Q: The target is an LTD domain-containing protein from Acidocella, possibly just one domain of it: MRIILRSVFLAASLLSGPGLTWAAIGVNADHGAVWQTTKIGETTQGFLEIHNNGTASDVLTGWDCPVAGATTLVDGAGKALTSLTIQPGQSVTLSANGPHLVLQSTHFTVDYGSLVPCSLTFRDAGDVGVYLNAVPAP

The starting binder is a nanobody, numbered sequentially along its chain: QVQLQESGGGLVQAGGSLRLSCAASGNTFSTSAMGWYRQAPGKEREFVAAIFTSGNTMYADSVKGRFTISRDNAKNTVYLQMNSLKPEDTAVYYCASFKYGYWGQGTQVTVSS

A: Every structure and outcome here is computed, so any change in binding is a prediction rather than a measurement.

Q: The first design makes the substitution M58G in the binder's CDR2. What does M58 touch, and what happens without it?

A: The starting nanobody has no reliable predicted placement on the target, so M58 has no known partners. M58G is expected to hurt. Glycine removes the side chain and loosens the backbone, but this design has no trustworthy pose either, so the cause is unclear. The start remains the current lead.

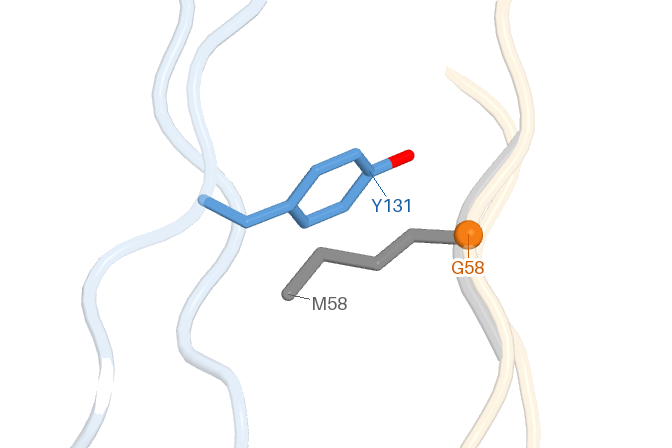
M58G near target Y131, with the old binder laid onto the new pose; in the close-ups, the old side chain is gray, the new one orange and target residues blue. Here and below, any dashes link polar atoms that lie close in one sampled model; a bond that most other predictions lack is treated as absent in the text.

Q: What about F98T, in CDR3?

A: Binder F98 likewise has no contacts to go by. With threonine, the design is less likely to bind, by the model. Its placement stays uncertain, though losing a broad aromatic surface could be the cost.

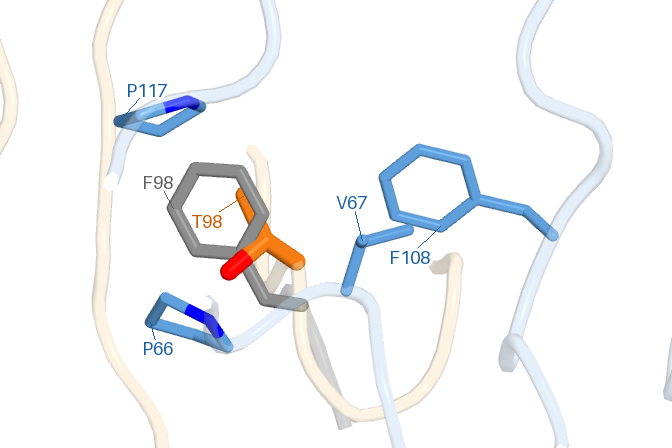
F98T, with target P66, V67, F108 and P117.

Q: And F52A, in CDR2?

A: What binder F52 touches in the start is unknown. The prediction is a weaker binder, again without a settled pose. Alanine strips away the ring, which hints that the ring is useful.

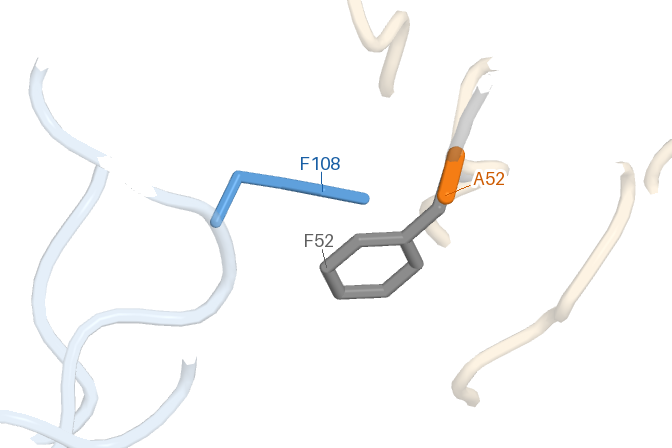
F52A near target F108, with the old binder laid onto the new pose.

Q: How does M58Y fare?

A: It exchanges the flexible methionine, whose partners are undetermined, for a rigid aromatic. That is expected to hurt. No dependable interface appears to explain why, but added bulk does not help where removing it failed.

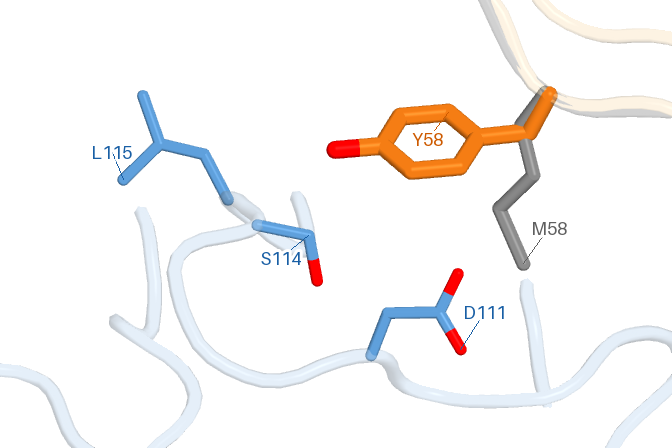
M58Y near target D111, S114 and L115, with the old binder laid onto the new pose.

Q: Suppose F52 becomes serine.

A: F52S puts a small hydroxyl side chain in place of that ring with no assigned contacts. The model makes binding less likely and still cannot place the nanobody. As with alanine, the loss of nonpolar surface may be responsible.

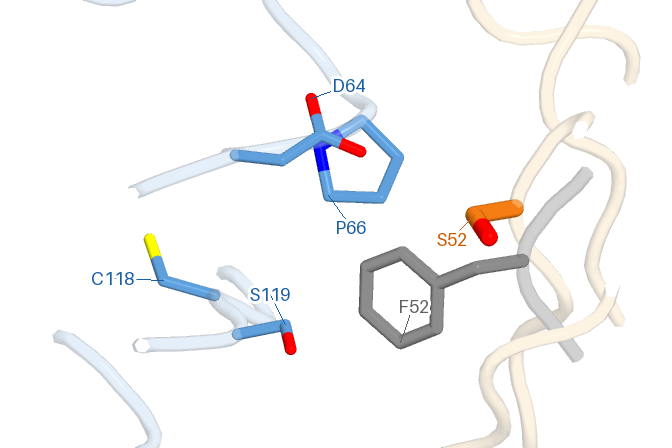
F52S, with target D64, P66, C118 and S119.

Q: What does a negative charge do, with M58E?

A: Glutamate is about as long as the methionine, which still has no identifiable partner. This design is expected to be a weaker binder. Its pose is unresolved, so no particular charge clash can be blamed.

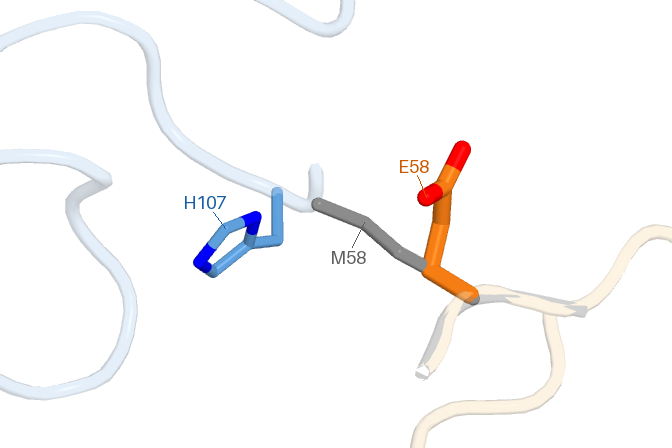
M58E near target H107, with the old binder laid onto the new pose.

Q: And F52Q?

A: Glutamine keeps some of the reach of F52, whose contacts remain unknown, but ends in a polar amide. The substitution is expected to hurt, and it yields no credible placement. Length alone seems not to replace the ring. The current lead is still the start.

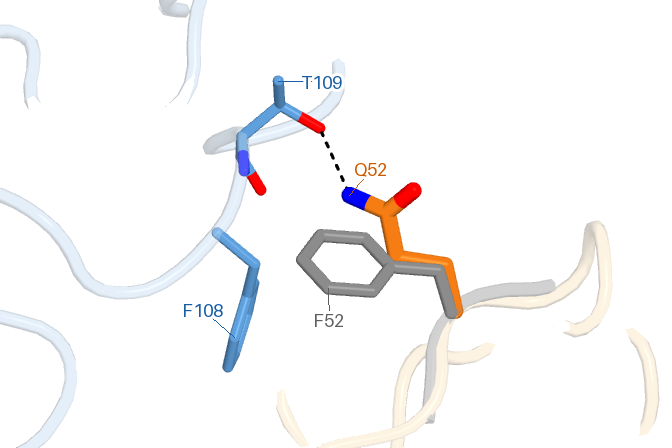
F52Q near target F108 and T109, with the old binder laid onto the new pose.

Q: What comes of F98Y?

A: It adds a hydroxyl to a CDR3 ring that has no established contacts. The modelled interface improves, and the nanobody now takes a definite position, with Y98 lying against target P66 and F108. Aromatic rings pack well on proline and on each other, which may be why tyrosine succeeds where threonine fails. Its edge over phenylalanine is less clear, as no hydrogen bond appears for the hydroxyl. This design becomes the current lead.

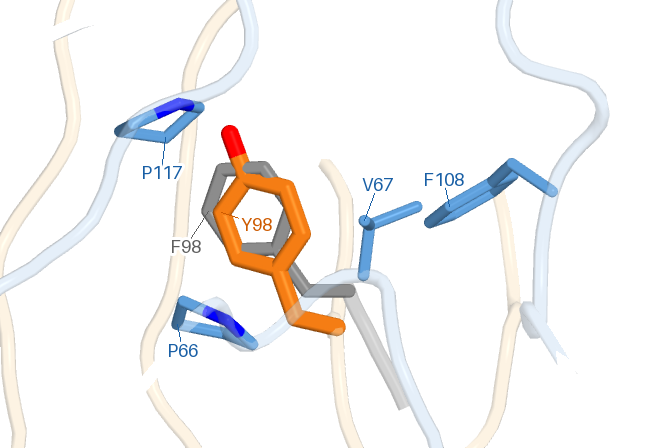
F98Y, with target P66, V67, F108 and P117.

Q: On that background, what does F52I do?

A: In the current lead, binder F52 rests on target P66, P117, C118 and S119. Isoleucine is expected to hurt badly, and the defined pose is lost. It is hydrophobic too, so the patch probably needs a flat ring rather than just any nonpolar group. That fits the results for alanine, serine and glutamine.

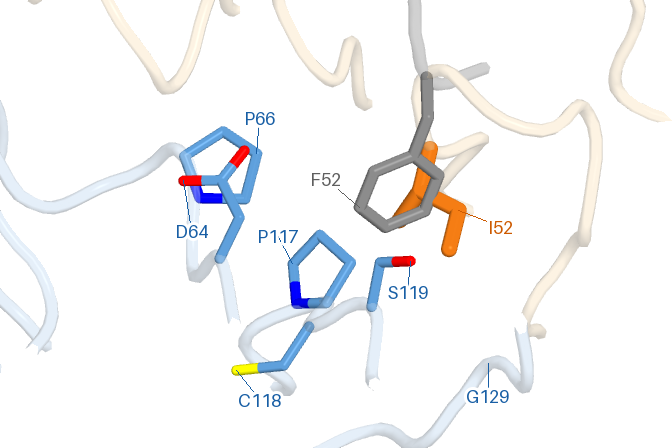
F52I, with target D64, P66, P117, C118, S119 and G129.

Q: What happens with S97M, in CDR3?

A: Binder S97 only grazes target F108. With methionine, the design is expected to be a much stronger binder. The contacts do not explain this: M97 also just brushes F108, and the backbone hydrogen bond from binder K99 to target H107 disappears. Methionine might support the loop's shape from within, but that is conjecture. The current lead now carries F98Y and S97M.

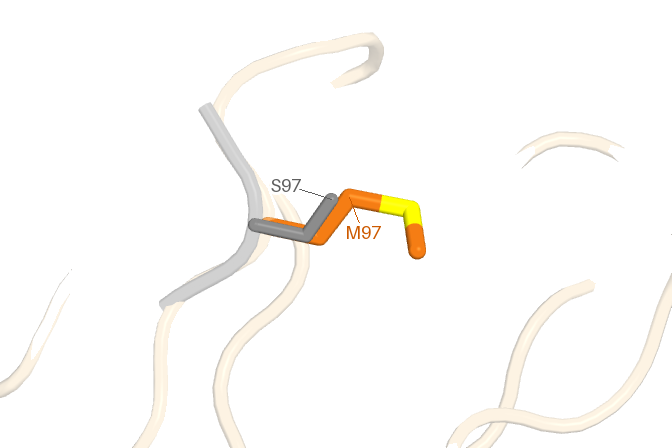
S97M, with no target residue close enough to be drawn.

Q: How about Y100R, further along that loop?

A: Binder Y100 hydrogen-bonds through its backbone to target H107. The modelled interface deteriorates with arginine. R100 makes no lasting contact with the target, and new packing of binder A96 on target F108 does not compensate. Arginine has the same backbone atoms, so the tyrosine side chain may help hold them in position. Y100 stays.

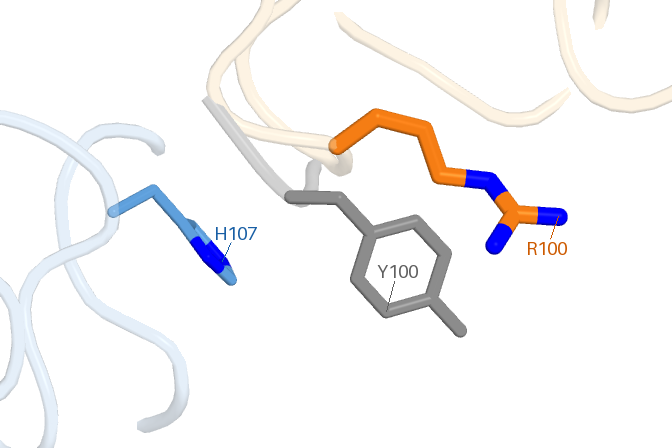
Y100R, with target H107.

Q: What is predicted for N56L, in CDR2?

A: Binder N56 both packs against target D127 and forms a hydrogen bond with it. Leucine is expected to help greatly. It lies against target S119 and D127, while binder S54 now supplies a hydrogen bond to D127. The likely gain is broader packing on the target's strands, with the aspartate still given a polar partner. N56L joins the current lead.

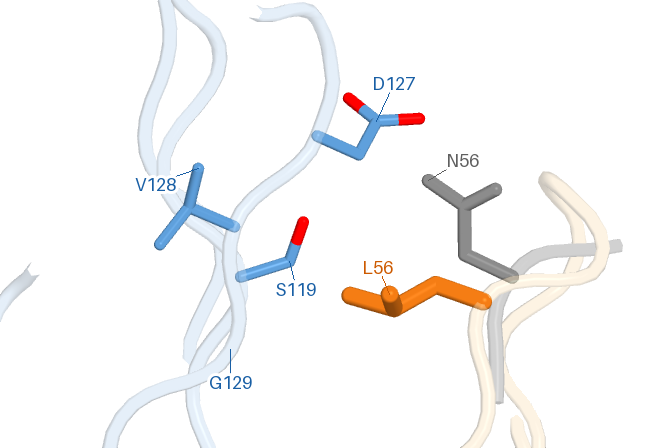
N56L, with target S119, D127, V128 and G129.

Q: What if G101, in CDR3, becomes glutamine?

A: The binder's glycine makes only slight contact with target H107 and F108. G101Q is far less likely to bind, by the model. Q101 presses against target I40, H107 and F108, but binder Y100 loses its backbone bond to H107, and binder L56 comes off target D127. The new side chain seems to gain its contacts by displacing more useful ones.

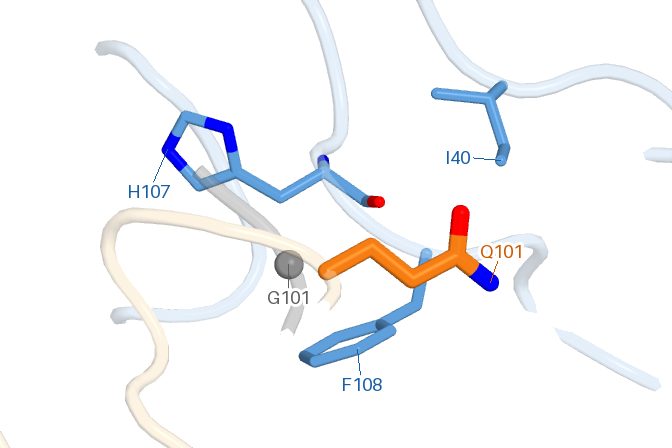
G101Q, with target I40, H107 and F108.

Q: And a nonpolar side chain there, G101L?

A: Starting from the same glancing contact with target H107 and F108, the modelled interface deteriorates sharply. Leucine packs on both, yet the Y100 backbone bond goes again, and binder E44 ends up near target D111, a like charge. Since polar and nonpolar side chains both do poorly, the trouble is probably space or backbone shape.

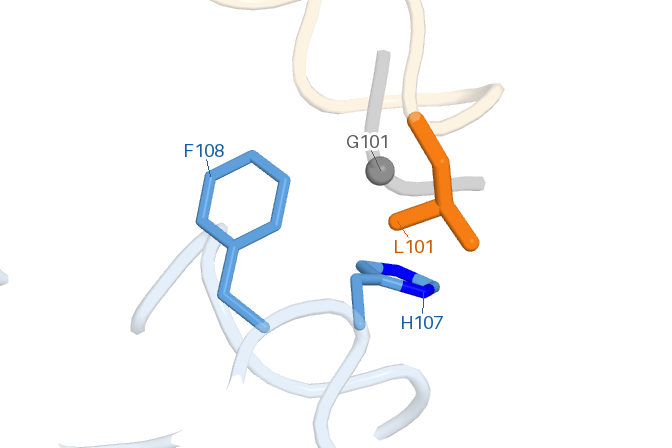
G101L, with target H107 and F108.

Q: What does A33W do in CDR1?

A: Binder A33 sits against target P66. With tryptophan, a much weaker binder is expected, and the model no longer finds a reliable pose. Binder F52 and Y98 already meet that proline, so there is probably no room for another large ring. The current lead keeps A33.

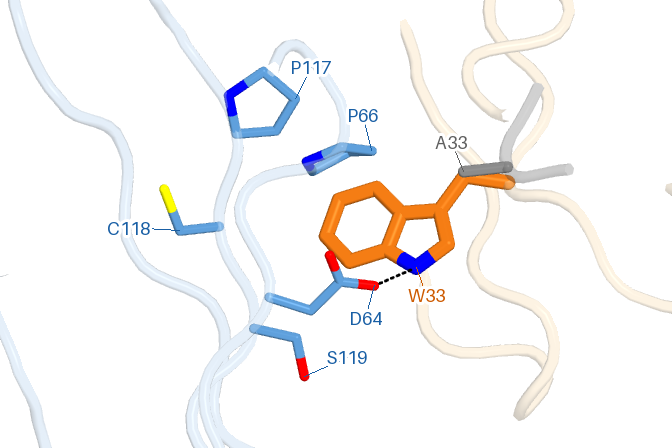
A33W, with target D64, P66, P117, C118 and S119.

Q: How does L56E turn out?

A: Binder L56 packs on target S119 and D127. Glutamate is expected to hurt severely. The nanobody shifts, leaving E56 only skimming target G129, and the hydrogen bonds from binder S54 to D127 and from binder Y100 to H107 both vanish. Repulsion from D127 is a plausible cause, and would fit neutral asparagine and leucine both sitting against that aspartate.

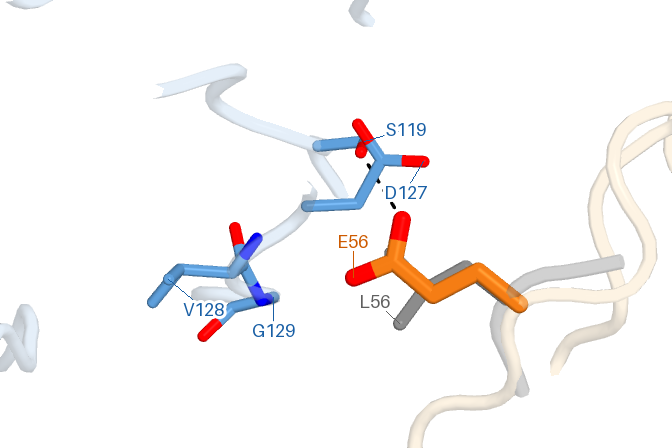
L56E, with target S119, D127, V128 and G129.

Q: What about G101S?

A: This gives a small side chain to the glycine that lightly meets target H107 and F108. The design is less likely to bind, by the model, though the drop is milder than with glutamine or leucine. S101 packs on H107 and hydrogen-bonds to it, including to its backbone, and binder A96 gains contact with F108. However, the Y100 bond to H107 and the S54 bond to D127 are lost. Even serine appears to disturb the fit, so G101 stays.

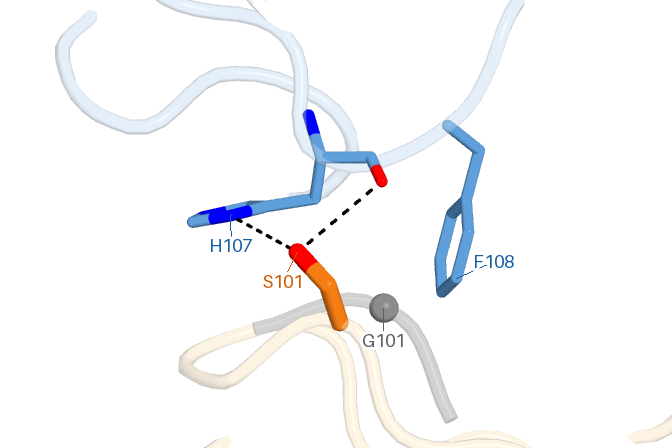
G101S, with target H107 and F108.

Q: And F52Y?

A: It adds a hydroxyl to the binder ring that covers target P66, P117, C118 and S119. The modelled interface deteriorates greatly. Y52 still packs on P66, C118 and S119, and it hydrogen-bonds to the backbone of P117, C118 and S119. But it no longer packs on P117, and binder Y100 loses its bond to H107. Accommodating the hydroxyl probably moves the ring and disturbs the wider interface, so the current lead is unchanged.

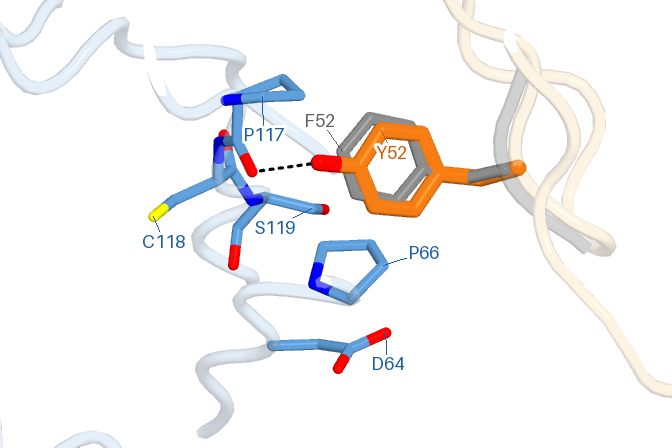
F52Y, with target D64, P66, P117, C118 and S119.

Q: Which design is best overall?

A: The one combining N56L, S97M and F98Y. It has a well-defined predicted interface and is expected to be a much stronger binder than the start. Its sequence is: QVQLQESGGGLVQAGGSLRLSCAASGNTFSTSAMGWYRQAPGKEREFVAAIFTSGLTMYADSVKGRFTISRDNAKNTVYLQMNSLKPEDTAVYYCAMYKYGYWGQGTQVTVSS

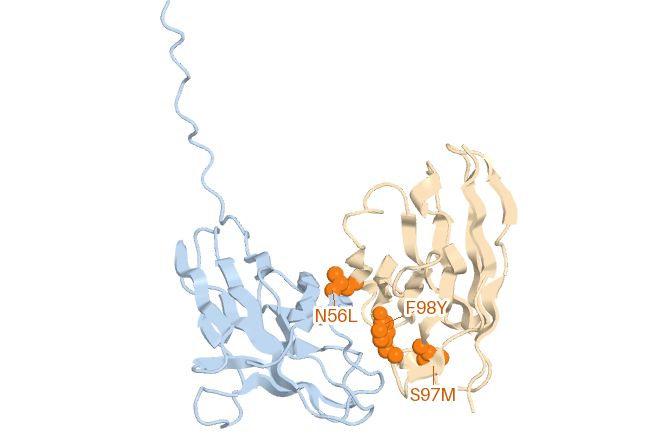
The whole final complex, with the target pale blue, the binder pale orange and the side chains that differ from the start as orange spheres.

Q: What does this target want from a binder?

A: The predictions favor aromatic and nonpolar packing around target P66, P117 and F108, with hydrogen bonds at D127 and H107.

On the target's strands, binder F52 covers P117 through S119 and reaches the loop residue P66, and phenylalanine beats every alternative tried. Position 56 does best with leucine against S119 and D127, with S54 bonding to the aspartate. Binder M58 spans target P117 and G129 through Y131, although its replacements were judged only on the unplaced start. Binder F47 packs on target L115, P117 and Y131, A50 on P117, and the Y59 backbone bonds to Y131; those positions were not varied.

On the target's loops, the model favors tyrosine at binder position 98, against P66, V67 and F108, with framework W103 also meeting F108. It prefers methionine at 97, for reasons the contacts leave open, and keeps Y100 for its backbone bond to H107, along with glycine at 101 and a small residue at 33.

The predictions argue against a negative charge beside target D127, bulk at binder position 33, a side chain at 101, and either losing the ring at 52 or adding a hydroxyl to it. New contacts alone are a poor guide, since several designs gain them, lose the Y100 bond to H107 and are expected to bind more weakly.